Designing a nanobody against a GIY-YIG nuclease family protein

The target is a GIY-YIG nuclease family protein from Alphaproteobacteria, possibly a single domain of it. Its site combines strands bearing charged and hydrophobic side chains, neighbouring loops and one face of a helix.

Target sequence: MDRQERKAAVAAYKERKPAWGVYAIICAATGEAWVGSSLRVDTQKNRIWFELGLGKSPHAALQAAWNQHGGSVFRFEELERLREDFPELERDDELKKRQALWQSRLQASAV

Starting binder, a 120-residue nanobody: QVQLVESGGGLVQAGGSLRLSCAASGSIYNILSMGWYRQAPGKQREVVATSVGRNLTFYADSVKGRFTISRDNDKNTVDLQMNNLKPEDTADYYCRAFIRESPNDLYPYWGQGTQVTVSS

Here is the predicted structure of the unmutated complex.
């Protein structure tokens, strides 16, 4: 492995950092918000926007708002991340706890 | 603690104009969105116009072409220019904002409201 290949491998490894976090989807037309959690919050928007664009979101209220108002009035907001060294065994419970706190703060539905 | 304060409401004849203003003050890291809502007596509160992020705006169909929302991120204000007012625009108008007090503290806020009365 030459020096450039080794540098690329190190960069790719660093880019695989955990991105465990909580996010919001906000509809500007209604003021409504939805809060969820993700193991890859850094790429979660792409997956959600793709599903909504196909009309295939598992979240009926979110899909209905998207269809009625158009995707251009929606914003994806990363709310927070767990620290990179957070214990994996505690991850799911902590994400649930933080999602519930953000749902309360934003008066938001779950997704 | 963050506060939203509305101003600019009042009594105006049909066809007239008003400009509403809402200023956010307090411990503000940034503002995700600001907007205007209204509630007529006996009716549900409805969205009038919103400004999200830098470039995204929305208007209710009933106000398109007559109302213009504008936001000043340096002053943390949102204005609603209301032209060609109609009696059906009579309502309490409320400012709403989603504001970060710190990088991880995003909260919804409401103002206390300002009354707009449009006489025929």
């Amino acid at each position: 492995m030459d020096r450039q290949e080794r540098k690329a491998a190190v960069a790719a490894y660093k880019e695989r950092k955990p991105a465990w976090g909580v996010y919001a989807i906000i509809c500007a037309a209604t003021g409504e918000a939805w809060v969820g959690s993700s193991l890859r919050v850094d790429t979660q928007k792409n997956r959600i926007w793709f599903e909504l664009g196909l009309g295939k979101s598992p979240h009926a209220a979110l899909q209905a708002a998207w269809n009625q108002h158009g995707g251009s009035v929606f914003r994806f907001e990363e709310l927070e991340r767990l620290r990179e060294d957070f214990p994996e065994l505690e991850r799911d419970d902590e994400l649930k706890k933080r999602q519930a706190l953000w749902q309360s703060r934003l008066q938001a539905s779950a997704v | 603690q963050v506060q939203l304060v509305e101003s600019g409401g009042g009594l105006v004849q049909a066809g007239g104009s008003l400009r509403l203003s809402c200023a956010a003050s307090g411990s503000i890291y940034n503002i995700l969105s600001m907007g205007w809502y209204r509630q007529a007596p006996g009716k549900q509160r409805e969205v009038v116009a919103t400004s999200v992020g830098r470039n995204l705006t929305f208007y209710a169909d009933s106000v398109k072409g007559r109302f213009t929302i504008s936001r000043d991120n340096d002053k943390n204000t949102v204005d609603l220019q209301m032209n060609n007012l109609k009696p059906e625009d009579t309502a309490d108008y409320y400012c709403r904002a989603f504001i970060r007090e710190s990088p991880n503290d995003l909260y919804p806020y409401w103002g206390q409201g300002t009354q707009v009365t449009v006489s025929s």

All structures and binding outcomes here are computed by a model rather than measured. Residues are numbered sequentially along each chain, not by an antibody scheme.

At the start, the binder's CDR2 loop lies against target Ala28, Ala29, Ser72, Val73 and Arg75, CDR1 meets target Glu77, and CDR3 reaches across the strands to the helix. Each design makes one swap in the best design so far and is compared with it.

1. What is the expected binding outcome of p.Leu32Trp? Prediction: Probably diminished binding. In CDR1, binder Leu32 rests against target Glu77. With tryptophan there, the model cannot place the nanobody reliably, which suggests that the double ring is too bulky for this spot. Leucine stays.

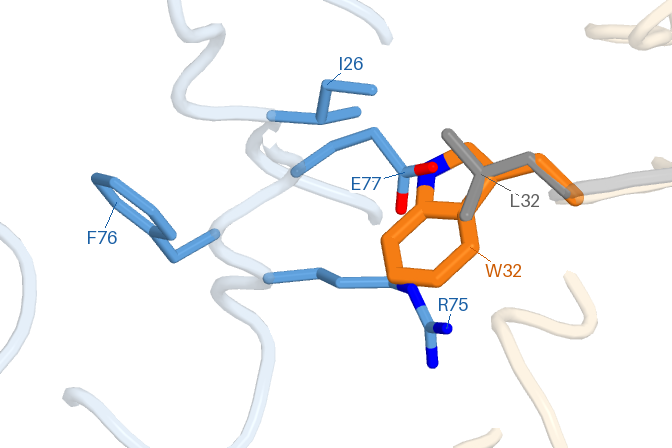
The p.Leu32Trp variant laid onto the earlier pose, with the old side chain gray, the new one orange, and target Ile26, Arg75, Phe76 and Glu77 blue. Dashes in these pictures mark polar contacts in a single prediction; the description keeps to bonds found in a majority of the models.

2. If p.Leu56Phe were made, would binding suffer? Prediction: Yes, it would likely weaken. Binder Leu56 in CDR2 lies against target loop residues Ser72 and Val73, whereas the phenylalanine variant has no dependable binding pose. A rigid, flat ring may fit this loop less well than an aliphatic side chain. The swap is dropped.

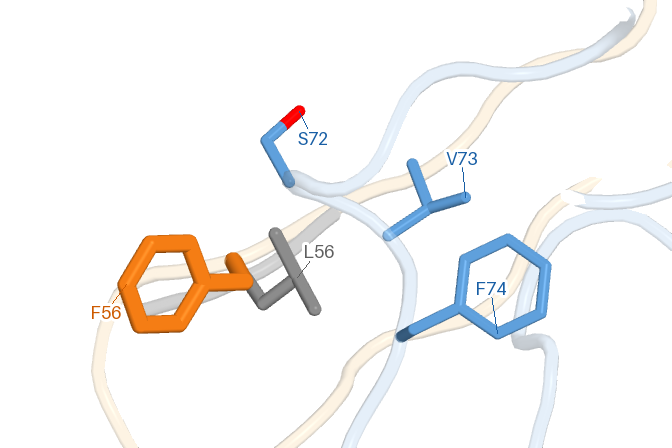
The p.Leu56Phe variant laid onto the earlier pose, beside target Ser72, Val73 and Phe74.

3. How does p.Arg54Asp change binding? Prediction: It boosts modelled binding. Neither residue at this CDR2 position keeps a steady contact with the target. Elsewhere, binder framework residue Val47 gains contact with target Thr30, while target Arg105 loses its salt bridge to binder Asp105 and its hydrogen bond to binder Tyr107. These contacts do not explain the gain, though a longer-range effect of reversing the charge is possible. Asp54 is carried forward.

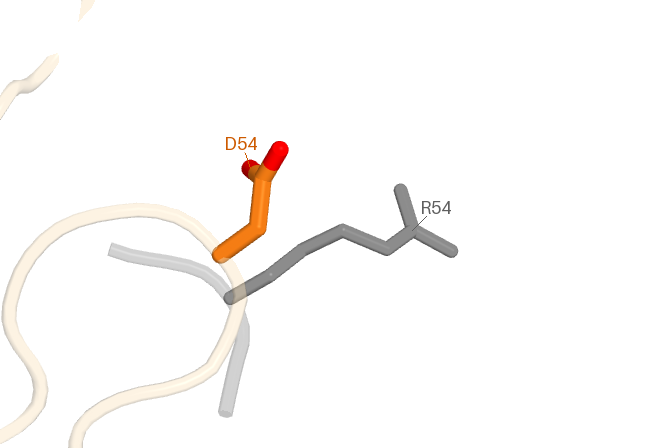
The p.Arg54Asp swap, with no target residue near enough to draw.

4. In which direction does p.Leu32Phe shift affinity? Prediction: Downward; affinity likely drops sharply. Binder Leu32 now sits against target Arg75 and Glu77, and phenylalanine leaves the binding pose uncertain. As with tryptophan, the inference is that an aromatic ring fits poorly against this strand. Leucine is retained.

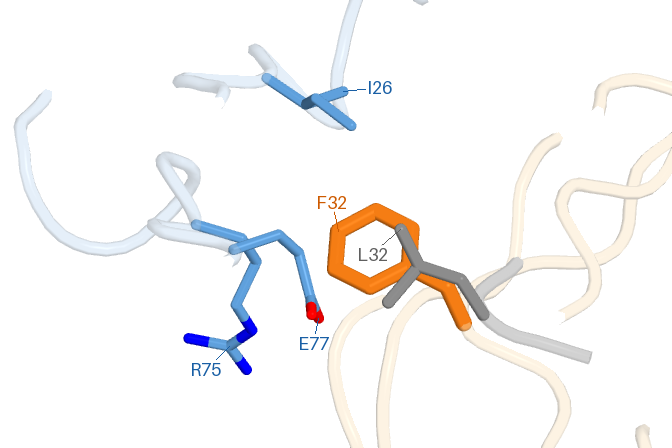
The p.Leu32Phe swap beside target Ile26, Arg75 and Glu77.

5. What is the expected outcome of p.Pro108Val? Prediction: Probably weaker binding. Binder Pro108 in CDR3 leans on target helix residues Arg105 and Leu106. Valine meets target Leu106 and Gln107 instead, and binder Phe98 gains contact with target Ile26. Since packing persists, the cost may lie in losing the proline ring, which restricts the backbone. Proline stays.

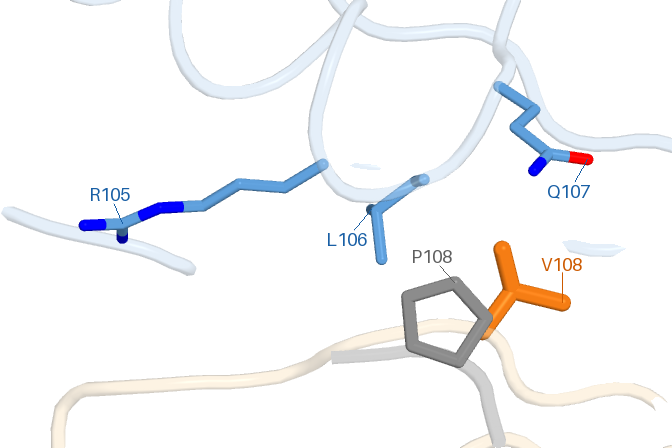
The p.Pro108Val swap near target Arg105, Leu106 and Gln107.

6. If p.Gly53Trp were made, would binding suffer? Prediction: Yes, probably severely. Binder Gly53 in CDR2 only grazes target Arg75, and with tryptophan the model settles on no reliable complex. Glycine takes up little room and permits unusual backbone angles, either of which may matter here. The swap is discarded.

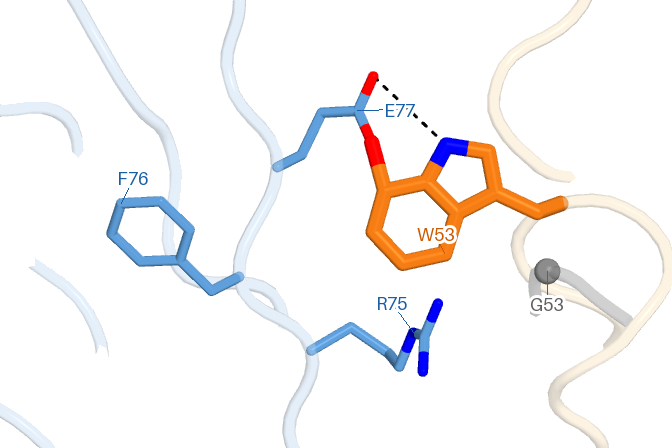
The p.Gly53Trp swap beside target Arg75, Phe76 and Glu77.

7. How does p.Arg100Trp change binding? Prediction: It greatly boosts modelled binding. Binder Arg100 in CDR3 forms a salt bridge with target Glu77 and a hydrogen bond to the backbone of target Glu78. Tryptophan gives these up, but hydrogen-bonds to Glu77 and packs against both it and target Leu79. The salt bridge between binder Asp105 and target Arg105 also returns. The indole probably suits this mixed surface because its NH serves the carboxylate while its broad ring covers hydrophobic atoms. Trp100 joins Asp54 in the best design so far.

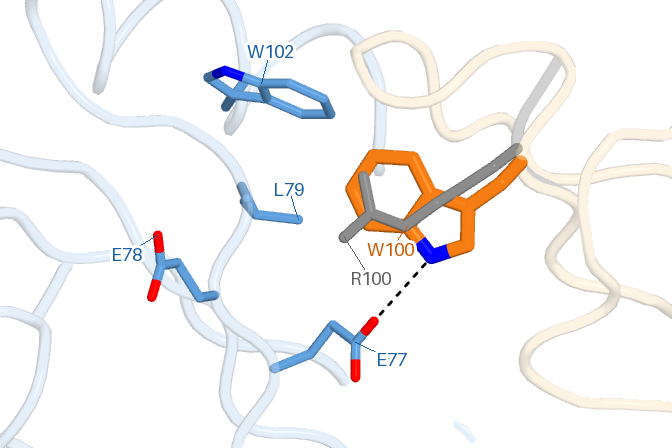
The p.Arg100Trp swap with target Glu77, Glu78, Leu79 and Trp102.

8. In which direction does p.Pro108Asn shift affinity? Prediction: Downward; affinity likely drops. Binder Pro108 now only brushes target Arg105 and Leu106. Asparagine lies against that leucine and hydrogen-bonds to target Gln107, so the added contacts do not account for the loss. This again points to a role for proline in shaping the loop, and it is kept.

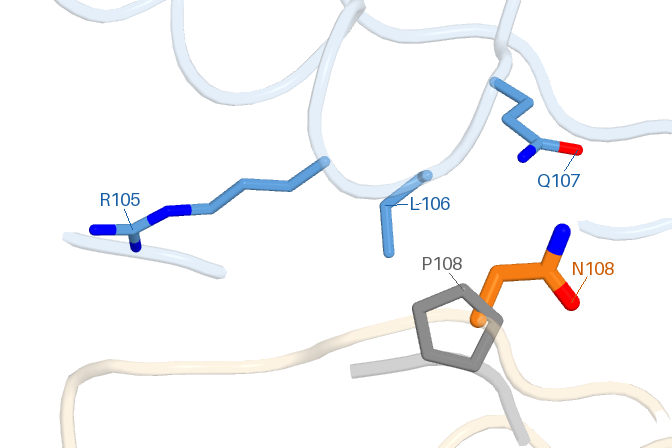
The p.Pro108Asn swap near target Arg105, Leu106 and Gln107.

9. What is the expected binding outcome of p.Leu56Ile? Prediction: Probably improved binding. At this stage binder Leu56 touches target Ala28 and Val73. Isoleucine keeps Val73 and trades Ala28 for target Arg75. It has the same size but branches closer to the backbone, which may seat it better against the arginine's hydrocarbon stem. Ile56 is carried forward with Asp54 and Trp100.

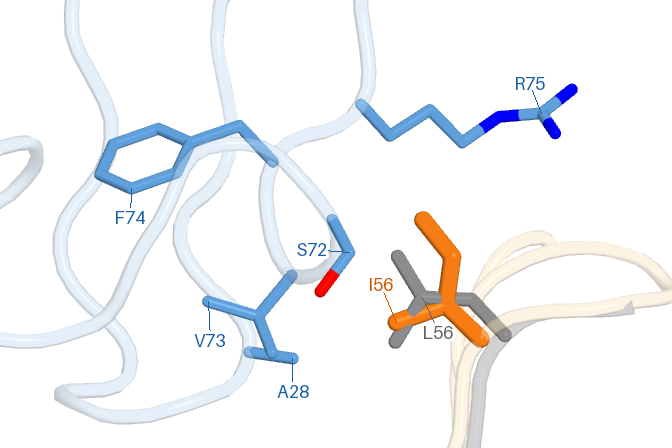
The p.Leu56Ile swap with target Ala28, Ser72, Val73, Phe74 and Arg75.

10. If p.Thr50Val were made, would binding suffer? Prediction: Yes, a large loss is expected. Binder Thr50 in CDR2 hydrogen-bonds to the backbone of target Ala28. Valine, similar in shape but lacking the hydroxyl, merely rests against that residue, and binder Val47 loses contact with target Thr30. The hydrogen bond seems to anchor this target loop, and threonine stays.

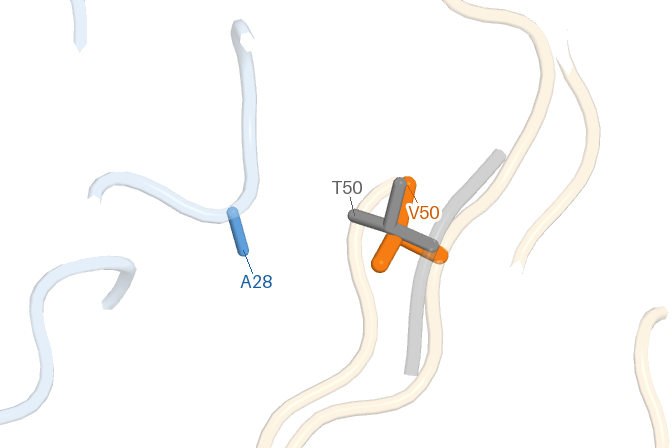
The p.Thr50Val swap beside target Ala28.

11. How does p.Leu32Glu change binding? Prediction: It badly erodes modelled binding. Binder Leu32 nestles against target Ile26, Arg75 and Glu77. Glutamate still touches Ile26 and Glu77 and forms a salt bridge with Arg75, but it brings its negative charge close to that of Glu77. Binder Trp100 also loses its hydrogen bond to Glu77. Repulsion and the lost bond plausibly outweigh the new ion pair. Leucine remains.

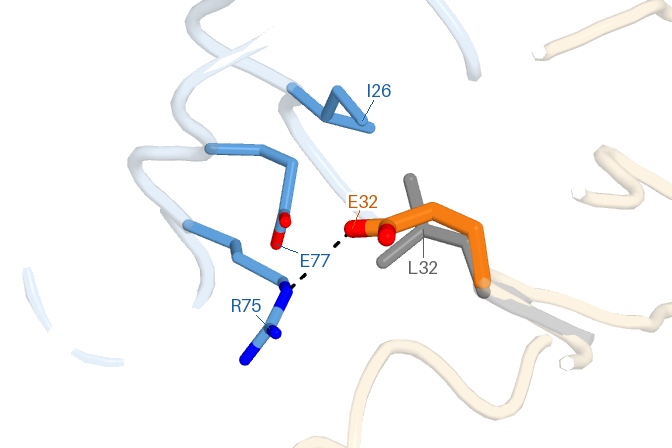
The p.Leu32Glu swap with target Ile26, Arg75 and Glu77.

12. In which direction does p.Asn104Phe shift affinity? Prediction: Neither; affinity is likely about the same. Binder Asn104 in CDR3 makes only glancing contact with target Trp102 and Arg105, as does phenylalanine. The position seems too peripheral for a larger hydrophobic group to add anything. The swap is not adopted.

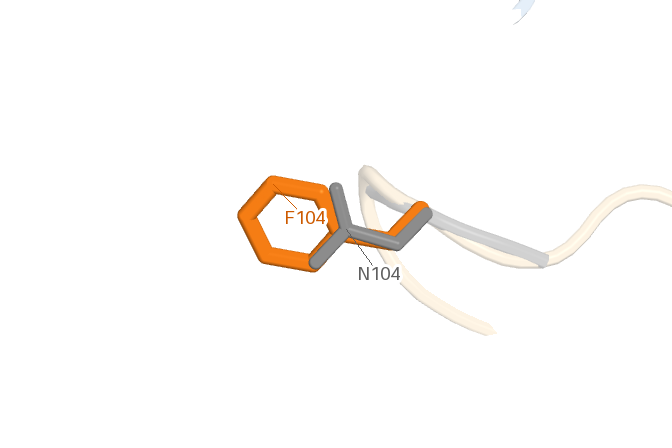
The p.Asn104Phe swap, with no target residue close enough to show.

13. What is the expected outcome of p.Phe58Ile? Prediction: Probably much weaker binding. Binder Phe58 in CDR2 covers target Ala28 and Ala29. Isoleucine touches both and adds target Val73, but contacts vanish elsewhere: binder Leu32 leaves target Ile26, binder Ile56 leaves target Arg75, and binder Arg96 loses its hydrogen bond to the backbone of target Gly31. The flat ring may help seat the whole nanobody, and it is kept.

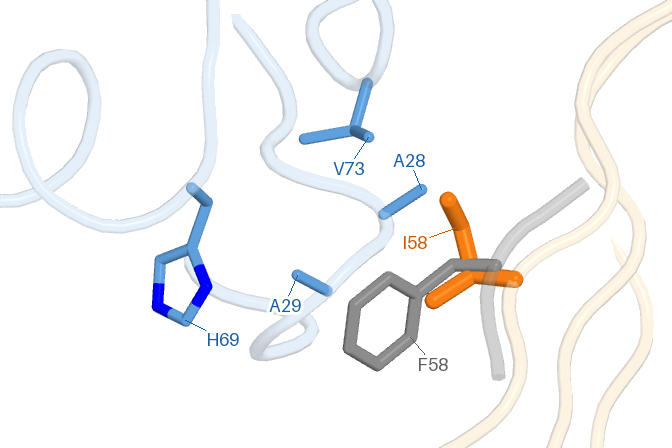
The p.Phe58Ile swap near target Ala28, Ala29, His69 and Val73.

14. If p.Asp105Asn were made, would binding suffer? Prediction: No, it would likely hold steady. Binder Asp105 in CDR3 forms a salt bridge with target Arg105, and asparagine replaces it with a hydrogen bond. A neutral polar partner apparently serves about as well as a charged one. With no clear gain, aspartate stays.

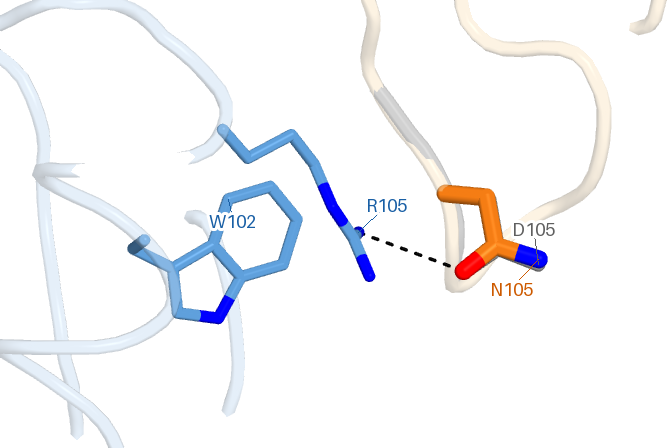
The p.Asp105Asn swap beside target Trp102 and Arg105.

15. How does p.Ile56Tyr change binding? Prediction: It sharply erodes modelled binding. Binder Ile56 sits on target Val73 and Arg75, whereas tyrosine packs only against target Ser72. Binder Leu32, Val47 and Phe58 lose target Ile26, Thr30 and Ala28, respectively. CDR3 gains contacts with target Ile26, Leu79 and Arg105, apparently without making up the difference. Like the earlier phenylalanine, this suggests that a ring is a poor fit here. Isoleucine is retained.

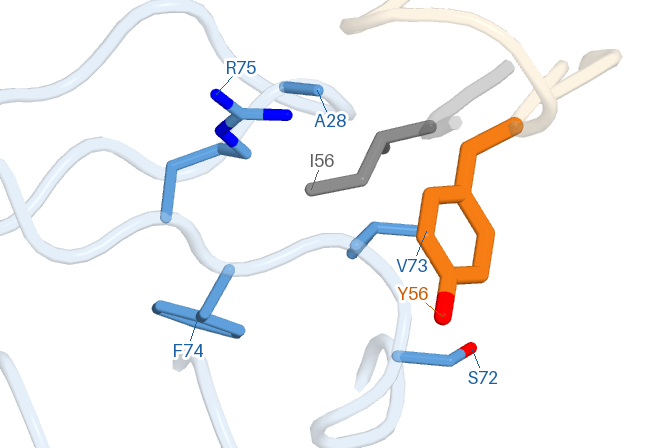
The p.Ile56Tyr swap with target Ala28, Ser72, Val73, Phe74 and Arg75.

16. In which direction does p.Phe58Tyr shift affinity? Prediction: Neither; affinity is likely about unchanged. Tyrosine covers target Ala28 and Ala29 just as binder Phe58 does. The shared ring appears to do the work, with the hydroxyl tolerated but adding little. Phenylalanine stays.

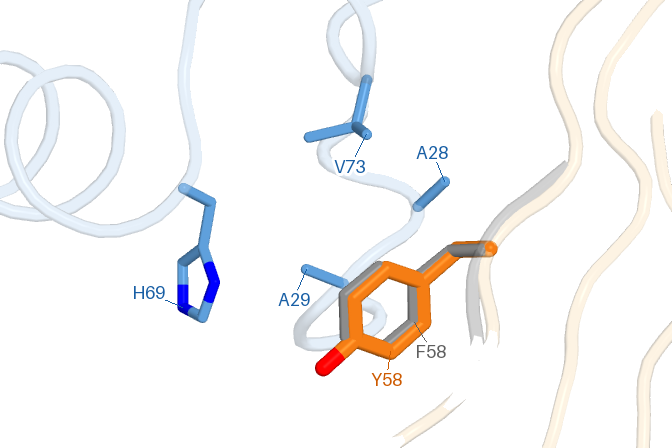
The p.Phe58Tyr swap near target Ala28, Ala29, His69 and Val73.

17. What is the expected binding outcome of p.Phe58Leu? Prediction: Probably greatly diminished binding. Once leucine replaces the binder's ring over target Ala28 and Ala29, the model finds no trustworthy pose. Taken with isoleucine and tyrosine, this implies that these small alanines call for a broad aromatic face, and that hydrophobicity alone is insufficient. The swap is dropped.

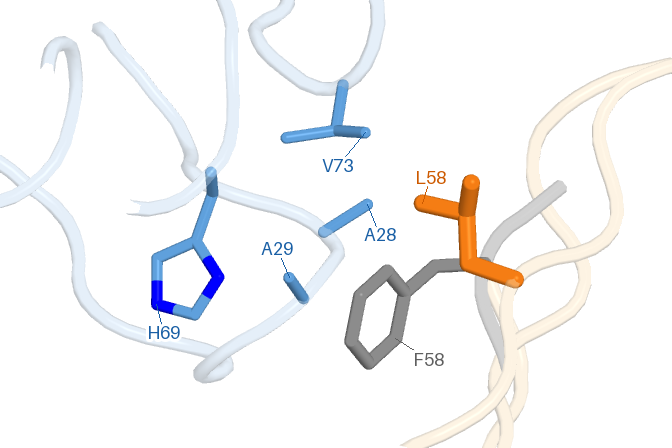
The p.Phe58Leu swap near target Ala28, Ala29, His69 and Val73.

18. If p.Pro108Ser were made, would binding suffer? Prediction: Yes, probably a great deal. Binder Pro108 now rests on target Leu106, while serine only skims that residue and target Arg105. Binder Tyr37, Phe98 and Leu106 gain contacts with target Gly31, Ile26 and Leu79, respectively. Serine may be so costly because it gives up both proline's rigidity and the local packing that valine and asparagine supply. Proline remains.

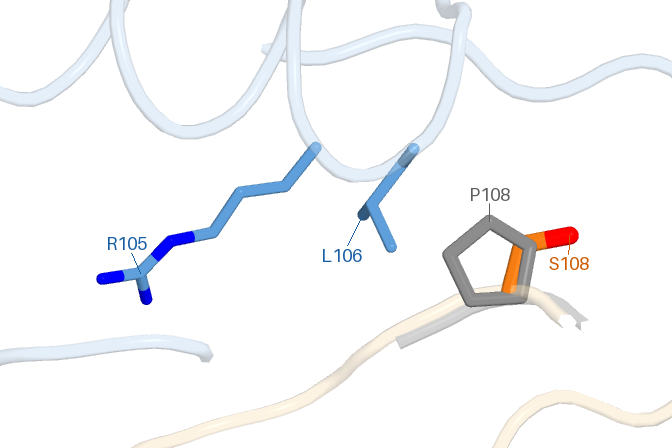
The p.Pro108Ser swap beside target Arg105 and Leu106.

19. How does p.Gly53Asn change binding? Prediction: It strongly erodes modelled binding. Where binder Gly53 scarcely reaches target Arg75, asparagine presses against it, and binder Leu32 loses its own contact with that arginine. Together with the tryptophan result, this suggests that a side chain here crowds the area or distorts CDR2. Glycine stays.

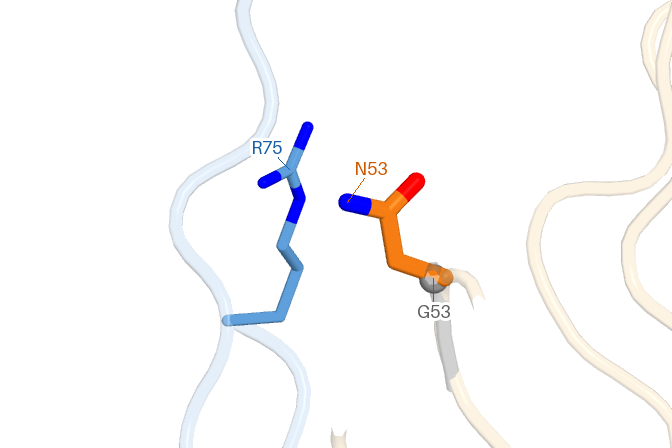
The p.Gly53Asn swap beside target Arg75.

The best design overall is design 9, carrying p.Arg54Asp + p.Leu56Ile + p.Arg100Trp. It is predicted to bind far better than the starting nanobody, and its interface is modelled with confidence.

Final sequence: QVQLVESGGGLVQAGGSLRLSCAASGSIYNILSMGWYRQAPGKQREVVATSVGDNITFYADSVKGRFTISRDNDKNTVDLQMNNLKPEDTADYYCRAFIWESPNDLYPYWGQGTQVTVSS

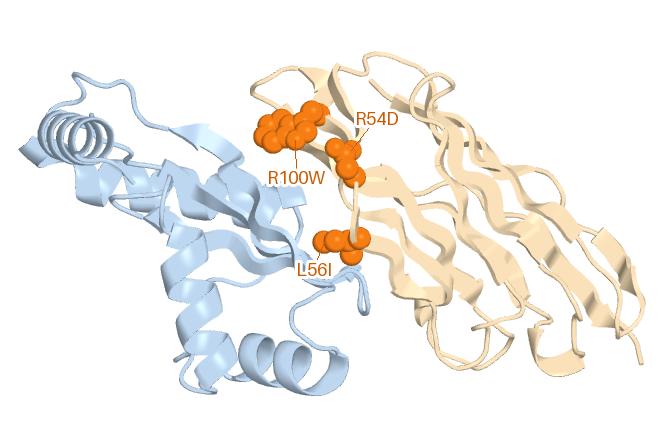
The whole final complex, with the target pale blue, the binder pale orange and the side chains changed by p.Arg54Asp + p.Leu56Ile + p.Arg100Trp as orange spheres.

What does this target want from a binder? Along the strands, the predictions favor tryptophan at binder position 100, hydrogen-bonding to target Glu77 and covering Leu79. They also favor aliphatic side chains around target Arg75: binder Leu32, which also meets target Ile26 and Glu77, and binder Ile56, which also meets target Val73. At the target's Ala28 and Ala29, they favor the hydroxyl of binder Thr50 and a phenylalanine or tyrosine at binder position 58.

At the helix, the predictions favor binder Pro108 beside target Leu106, and accept either aspartate or asparagine at binder position 105. Aspartate is preferred to arginine at binder position 54, for reasons the contacts leave open. Binder Val47, Val52, Arg96, Phe98, Leu106 and Tyr107 also line the interface, but no swap tests them.

The predictions argue against aromatic rings at binder positions 32 and 56, a negative charge at 32, and aliphatic replacements at 58. They likewise disfavor adding a side chain at Gly53, removing the hydroxyl of Thr50 or replacing Pro108.